Biochemist: The target is a rhodanese domain-containing protein from Naegleria: MAKLITKQELSSLLQTNPSHVVLLDVREPSEYTSSDLPAIHSSAHNIPINTLKEAFHLNDTEFKNKYGFEKPKPTDSIVCYCKLGGRAQKATDTLAELGYENVRCFKGSASEWWSN

The starting binder is a 116-residue nanobody: QVQLVESGGGLVQPGGRLRLSCAASGFTDNNYIVQWYRQSPGTERELVAAINPSGRVTDYGDSVKGRFTISRDNAKTTVYLEMNSLKPEDTATYYCSAVQLTTEYWGRGTQVTVSS

Predicted structure:
């Protein structure tokens, strides 16, 4: 079962220890690069939901070559977000099925992050 | 205590229209995201649509874009899913869910059957 993380908790993590969480933006690349709802943090890595399972079947070298960062270990802390949480929930469920132990879903996602 | 109740499901011919409702009670405010999911036997649960607290930001699954519209009436604490141009593939049990902070609430679902 996927765990949730609040905006407040995620904001605290990113302000104090951004390298301690792998932040995955599972939106389409056009959304990730858009100024409308920008990526929530500079550490965010984009892997669209529809390619996520395939991405995590790559070996470490292939993953890094394709995505530009180290493939997370099963024990690494991962937070997934998207526009409004639906894709992020699917992402966290997918990673949990693949054996990732510390995956959390930021349900409010970019919409909540940038709301006032 | 929070409760979500779906209604509006039924039997409809291909090309037809239905409107589902998700009536929420027990929330102290309107600050929650609502999502519609669907599931047919032998398949994984699929995100259909999502809407933010104000109703201004929406998101849709690829299979329903252009045919389904999500909206909310915060005065009635009810979220709607307008389903147009229905296809046999839309046959499923439809569930609404609401997320506030880290708590996720689910309705019991309503059946939609599109008879070919």
């Amino acid at each position: 079962m996927a765990k949730l993380i609040t905006k407040q908790e995620l904001s605290s993590l990113l302000q104090t220890n951004p390298s301690h969480v792998v932040l995955l933006d599972v939106r389409e690349p056009s959304e990730y690069t858009s100024s409308d709802l920008p990526a929530i943090h500079s550490s965010a890595h984009n892997i669209p939901i529809n390619t996520l399972k395939e991405a995590f079947h790559l070996n470490d070298t292939e993953f890094k070559n394709k995505y530009g960062f180290e493939k997370p270990k099963p024990t690494d802390s991962i937070v997934c977000y998207c526009k409004l949480g639906g894709r992020a929930q699917k992402a966290t469920d997918t990673l949990a099925e693949l054996g990732y132990e510390n995956v959390r879903c930021f349900k409010g996602s970019a919409s909540e992050w940038w709301s006032n | 205590q929070v409760q979500l109740v779906e209604s509006g499901g039924g039997l409809v011919q291909p090309g037809g229209r239905l409107r589902l409702s998700c009536a929420a009670s027990g929330f102290t405010d309107n600050n929650y995201i609502v999502q519609w999911y669907r599931q047919s036997p032998g398949t994984e649960r699929e995100l259909v649509a999502a809407i933010n607290p104000s109703g201004r930001v929406t998101d849709y699954g690829d299979s329903v874009k252009g045919r389904f519209t999500i909206s909310r009436d915060n005065a009635k604490t009810t979220v709607y899913l307008e389903m147009n141009s229905l296809k046999p593939e839309d046959t499923a049990t439809y569930y609404c869910s609401a997320v506030q902070l880290t708590t996720e609430y689910w309705g019991r679902g309503t059946q939609v059957t599109v008879s070919s």

How does it sit?

Structural biologist: All structures and binding changes here are computed predictions, not lab measurements. Numbering is sequential along each chain, with no antibody scheme.

The nanobody mainly covers target loops. In CDR1, I33 rests against target G108, and Q35 hydrogen-bonds to K107 and the L84 backbone. In CDR2, A50, V57 and D59 gather around target L84, the T58 backbone hydrogen-bonds to K83, and D59 forms a salt bridge with R87. Framework L47 meets target G86, while CDR3's V99 and T102 meet K107 and L4, respectively.

Each step is compared with the best design so far, the reference.

Biochemist: Is predicted binding preserved, improved or reduced following I33G+N52Y+T102G+E104L?

Structural biologist: Sharply reduced, and the variant cannot be placed reliably. The glycines remove side chains that met target G108 and L4, while tyrosine adds bulk near L84 and S111. Binder E104 only grazed Q89 and K107. No single swap can be blamed.

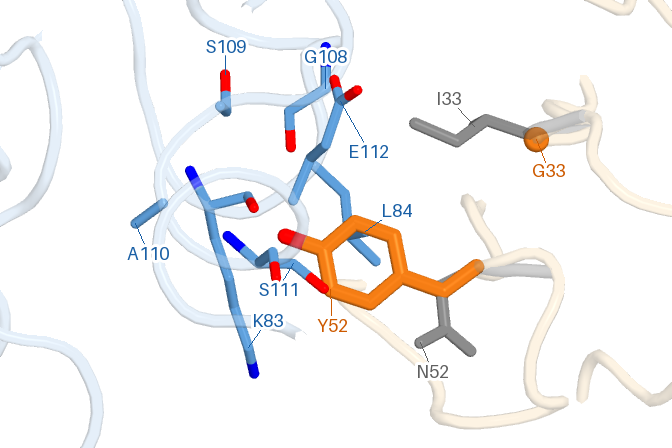
N52Y and I33G on the reference pose near target L84, G108 and S111, with old side chains gray, new ones orange and target residues blue. These views use one predicted model apiece and draw its polar contacts as dashes; the description keeps to bonds found in a majority of the models.

Biochemist: Give a verdict on T58Q: tighter, looser or the same?

Structural biologist: Much looser in the prediction, with no dependable pose. Binder T58 bonds to target K83 through its backbone, which glutamine shares, so the contacts don't explain this. Perhaps the branched threonine helps hold that backbone in position.

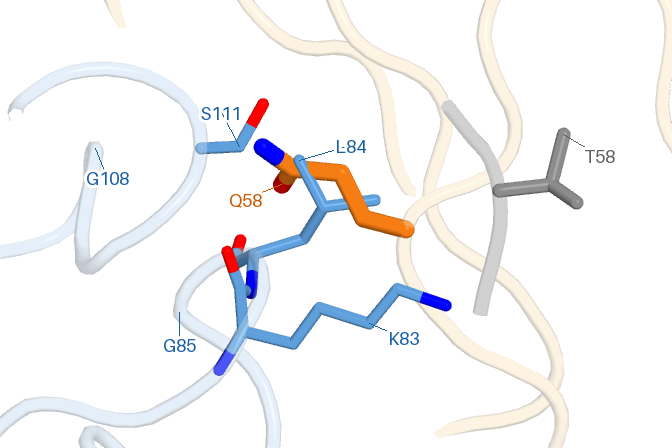
T58Q on the reference pose near target K83 and L84.

Biochemist: Would I33M+A50F+D59Q+V99L count as affinity-maturing?

Structural biologist: No, predicted affinity erodes badly, and the binding mode becomes uncertain. Glutamine lacks the charge that paired binder D59 with target R87, and phenylalanine may crowd L84. The side chains facing G108 and K107 change too, so the cause is unresolved.

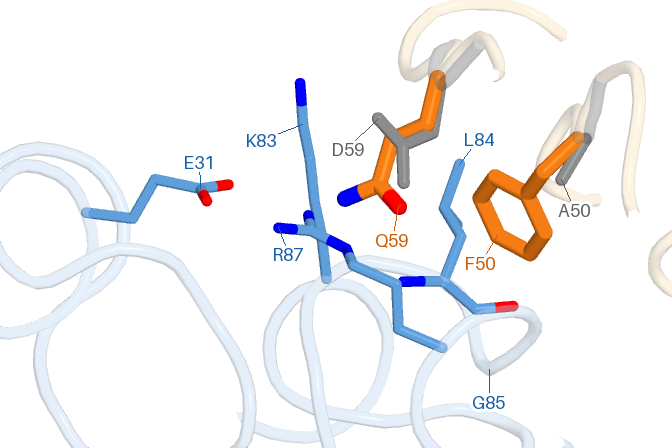
D59Q and A50F on the reference pose near target K83, L84 and R87.

Biochemist: With V99Y, does the binder hold on any differently?

Structural biologist: Yes, it is predicted to hold on better. Valine reached only target K107, whereas tyrosine also reaches L4. A broad ring plausibly suits leucine and the nonpolar stem of lysine. Although binder D59 loses touch with L84, and T102 with L4, this becomes the reference.

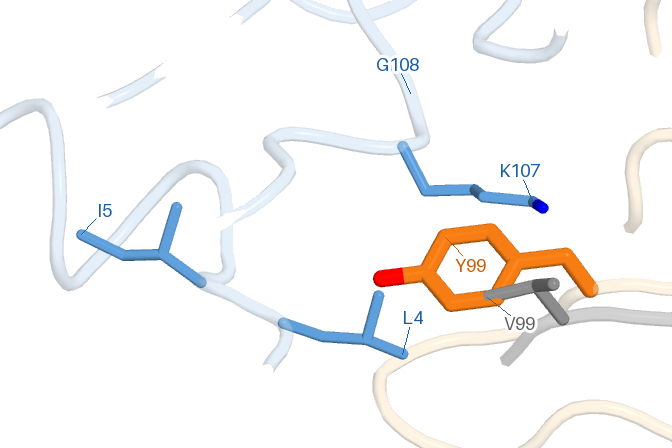
V99Y beside target L4, K107 and G108.

Biochemist: Consider V57Y. Does it raise, lower or preserve binding?

Structural biologist: It raises modelled binding and is carried forward. Tyrosine keeps valine's contacts with target K83 and L84, extends to L37 and hydrogen-bonds to D36. A ring with a polar tip seems suited to this hydrophobic patch with an acidic edge. Binder R56 also gains a salt bridge with D36, while D59 leaves both K83 and the like charge of E31.

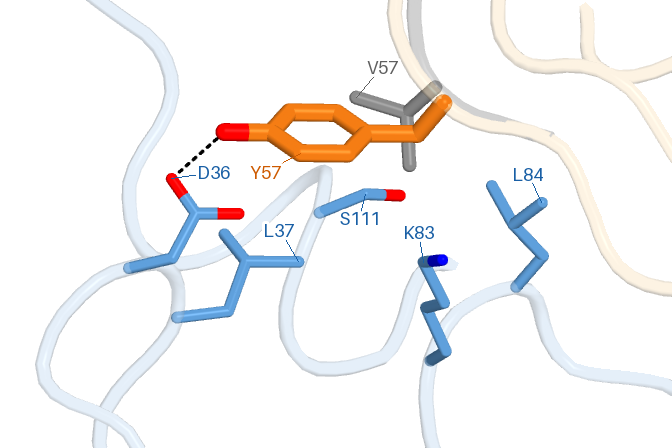
V57Y among target D36, L37, K83 and L84.

Biochemist: What happens to binding following S54D?

Structural biologist: It is preserved in the prediction, so the reference stays. Neither serine nor aspartate at this CDR2 position makes lasting contact with the target, which probably explains the indifference.

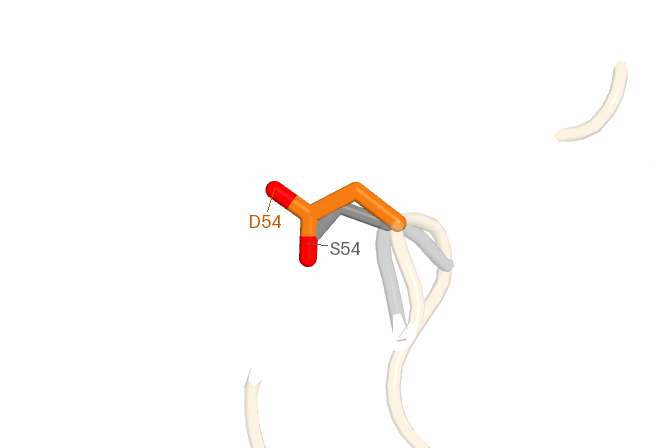
S54D, with no target residue close enough to be drawn.

Biochemist: Your verdict on N52S+S54D+T102E+E104V?

Structural biologist: Tighter, as computed, and this is the new reference. Binder E102 settles against target T6, which threonine only brushed. V104 trades glutamate's salt bridge with K107 for nonpolar contact, and Y99 gains G108. S52 just grazes L84, and D54 remains clear of the target. S54D did little alone, so the other swaps probably matter more, but their shares are unknown.

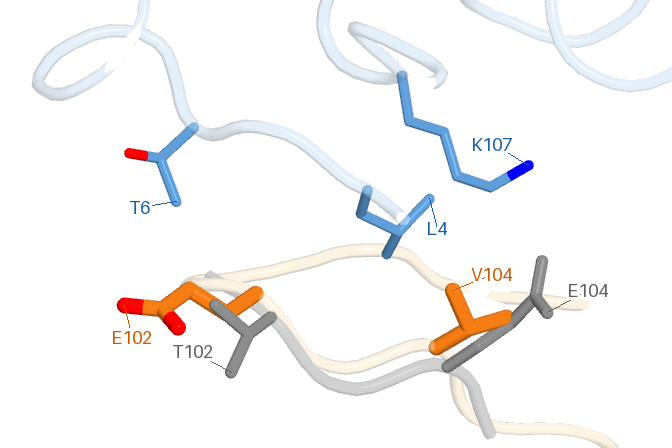
E104V and T102E near target L4, T6 and K107.

Biochemist: Would Q35D+Y57W+Y99F+E102M mature affinity?

Structural biologist: No, predicted affinity falls steeply. Binder D35 forms a salt bridge with target K107 but gives up glutamine's hydrogen bond to the L84 backbone. W57 adds S111 but loses the hydrogen bond to D36. F99 exchanges G108 for L4, M102 spreads across L4, I5 and T6, and V104 leaves K107. The new contacts may not repay the lost hydrogen bonds, though no swap is isolated.

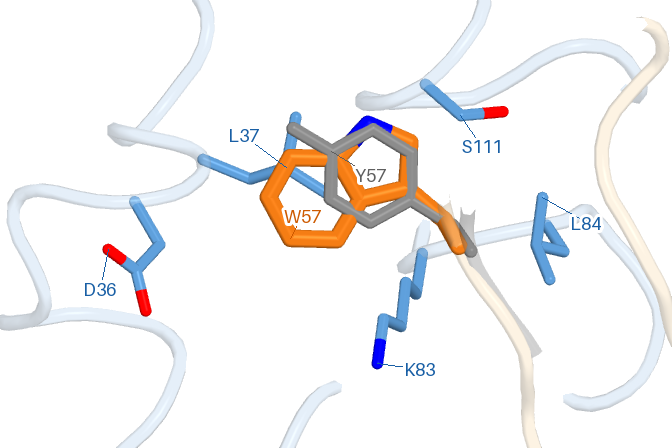
Y57W among target D36, L37, L84 and S111.

Biochemist: Does I33P+S52L+Y99W+V104I change the binder's hold?

Structural biologist: Yes, it is expected to lose much of its hold, and its placement is unreliable. Proline could distort CDR1 where I33 lay against target L84 and G108. The other swaps add bulk near L84 and K107, so crowding is another possibility.

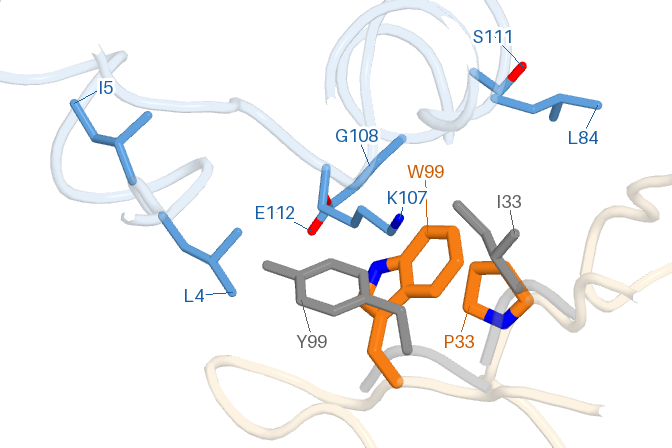
Y99W and I33P near target L84, K107 and G108.

Biochemist: Consider Y99V. Which way does binding move?

Structural biologist: The prediction goes down. Restoring valine keeps target K107 but gives up G108, and binder V104 also slips off K107. A new hydrogen bond from binder Y37 to K107 apparently doesn't compensate. The ring seems to matter in this background too.

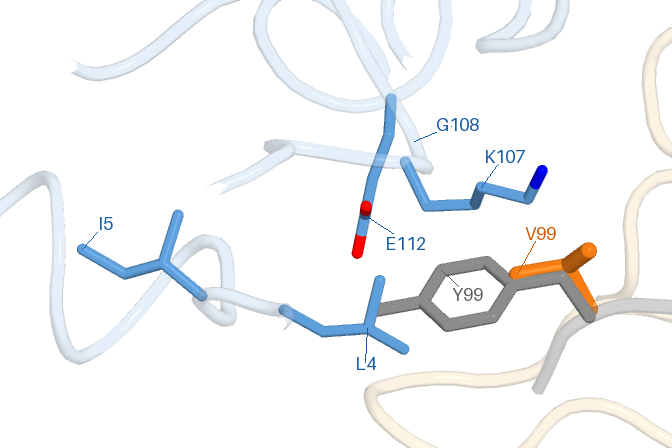
Y99V near target L4, K107 and G108.

Biochemist: Is binding preserved, improved or reduced following Y57V?

Structural biologist: Reduced, according to the model. Valine touches target K83, L84 and S111 but no longer reaches D36 or L37. Binder D59 regains K83, while Y99 loses G108. This supports the idea that tyrosine's reach is what helps.

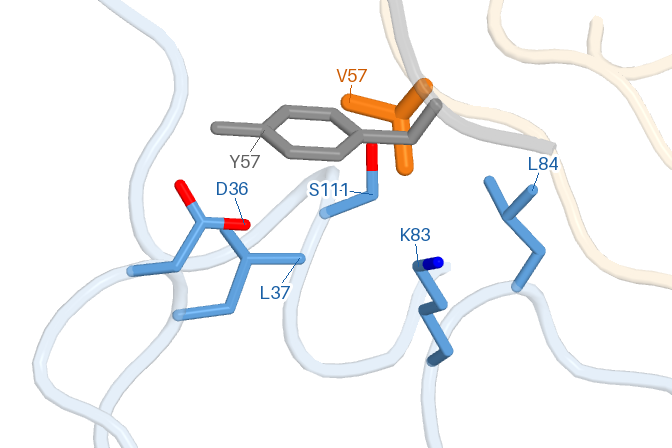
Y57V near target D36, L37, K83 and L84.

Biochemist: And S52W+Y57H+T58K+Y99W: tighter, looser or the same?

Structural biologist: Far looser by prediction, with no trustworthy pose. Histidine shortens the side chain that reached target D36, and the tryptophans add bulk near L84 and K107. Binder T58, already sensitive to a lone swap, now puts a positive charge near K83. Any of these could contribute.

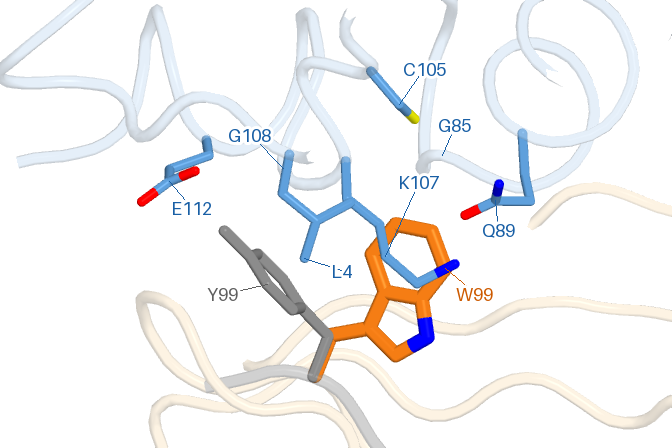
Y99W on the reference pose near target L4, K107 and E112.

Biochemist: Would Y57V+Y99V+E102R+V104D be an affinity-maturing change?

Structural biologist: No, computed affinity drops heavily. Binder R102 keeps target T6 and forms a salt bridge with E9, while D104 forms one with K107. But the valines give up D36, L37 and G108. Each valine swap is unfavorable alone, and the new charge pairs do not rescue the combination.

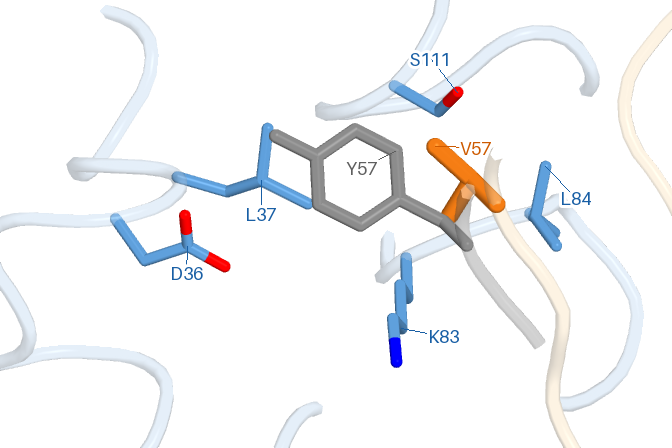
Y57V beside target K83, L84 and S111.

Biochemist: If we bring in I51L+Y57V+D59V+E102V, is the hold any different?

Structural biologist: Yes, the predicted hold is much weaker, and no pose is convincing. Binder I51 only skimmed target L84, but the valines replace groups that hydrogen-bonded to D36, paired with R87 and touched T6. Only Y57V has a separately established cost.

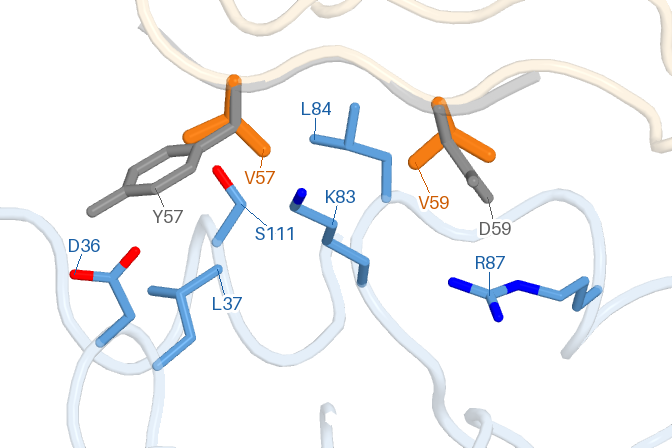
Y57V and D59V near target D36, L84 and R87.

Biochemist: Consider Y99W. Does it raise, lower or preserve binding?

Structural biologist: It roughly preserves predicted binding, so the reference keeps tyrosine. Tryptophan retains target K107, exchanges G108 for L4 and hydrogen-bonds to E112. Binder D59 gains K83, while E102 loses T6. Either large ring seems acceptable, so this swap alone is unlikely to explain the losses in the combinations containing it.

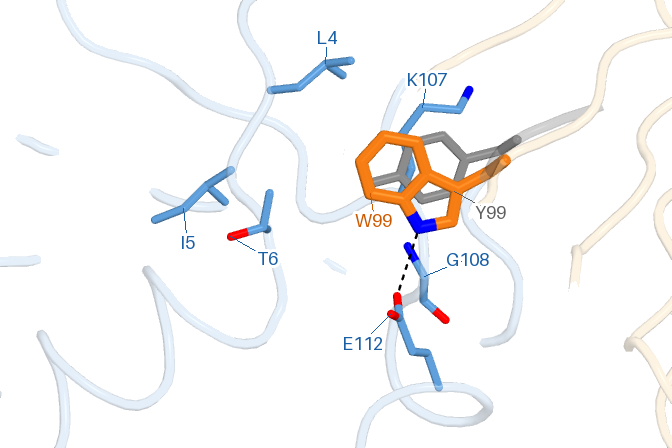
Y99W among target L4, K107, G108 and E112.

Biochemist: How does binding fare following Y57R?

Structural biologist: It is greatly reduced in the model. Arginine forms a salt bridge with target D36 and keeps L37, but abandons K83 and L84, and binder Y99 loses G108. Valine covers K83 and L84 and suffers less, suggesting that this coverage matters more than pairing with the acid. Positive charge near K83 may also be unwelcome.

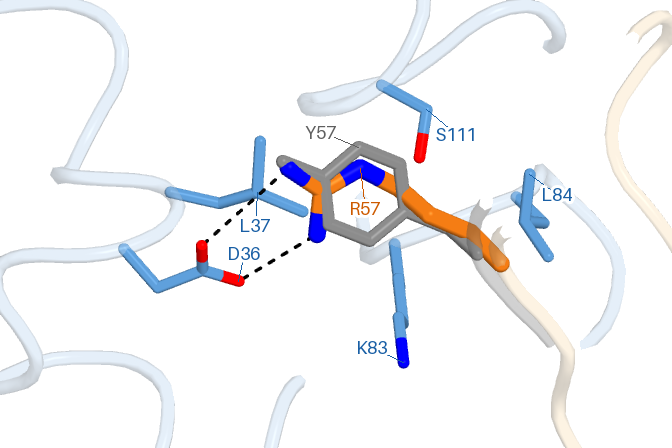
Y57R near target D36, L37, K83 and L84.

Biochemist: What is the verdict on Q35N+Y57R+D59N+Y99R?

Structural biologist: Much looser, as predicted, with no reliable placement. Y57R is already costly alone. In addition, the shorter N35 may miss the target's L84 backbone, N59 lacks the charge to pair with R87, and R99 brings positive charge toward K107. Their separate effects are unknown.

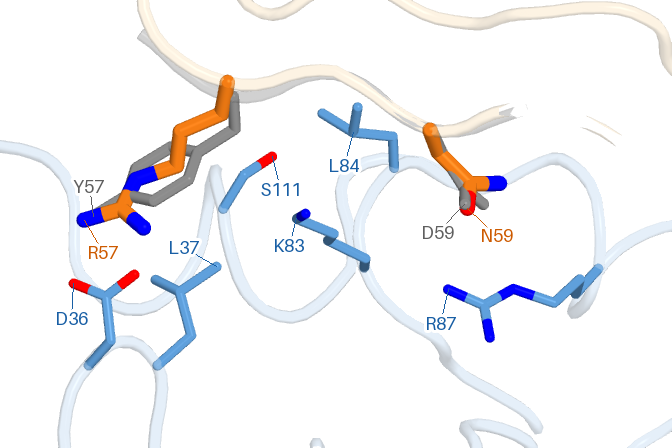
Y57R and D59N on the reference pose near target D36, K83 and R87.

Biochemist: Which design comes out best overall?

Structural biologist: The one carrying N52S+S54D+V57Y+V99Y+T102E+E104V: QVQLVESGGGLVQPGGRLRLSCAASGFTDNNYIVQWYRQSPGTERELVAAISPDGRYTDYGDSVKGRFTISRDNAKTTVYLEMNSLKPEDTATYYCSAYQLETVYWGRGTQVTVSS

Its predicted binding is far better than the start's, and its interface is modelled with confidence. In the framework, binder D62 hydrogen-bonds to target N50, while E44 sits near the like charge of target E97.

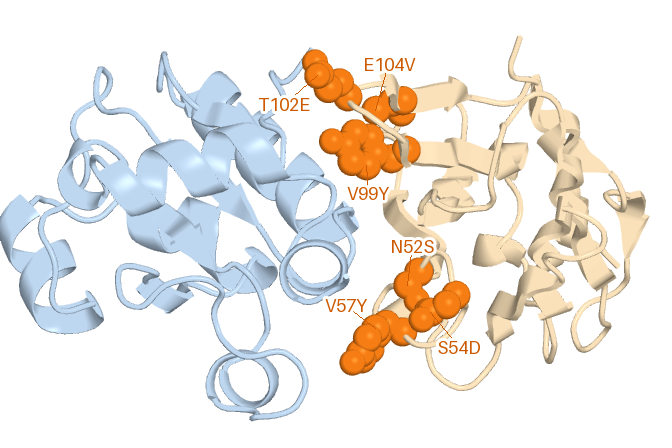
The whole final complex, with the target pale blue, the binder pale orange and side chains that differ from the start as orange spheres.

Biochemist: So what does this target want from a binder?

Structural biologist: The predictions most clearly favor aromatic rings at binder positions 57 and 99. At 57, tyrosine covers target L37, K83 and L84 while hydrogen-bonding to D36. At 99, tyrosine or tryptophan lies against target K107. They also favor keeping binder T58, whose backbone bonds to K83.

The best model retains binder Q35 for the L84 backbone and K107, D59 for R87, nonpolar I33 and A50 against L84, and L47 against G86, though none is changed alone. Binder S52, E102 and V104 are favored only as a group, and position 54 accepts serine or aspartate.

The predictions argue against shrinking either ring to valine, placing arginine at 57 or glutamine at 58, and giving up close packing just to gain a salt bridge.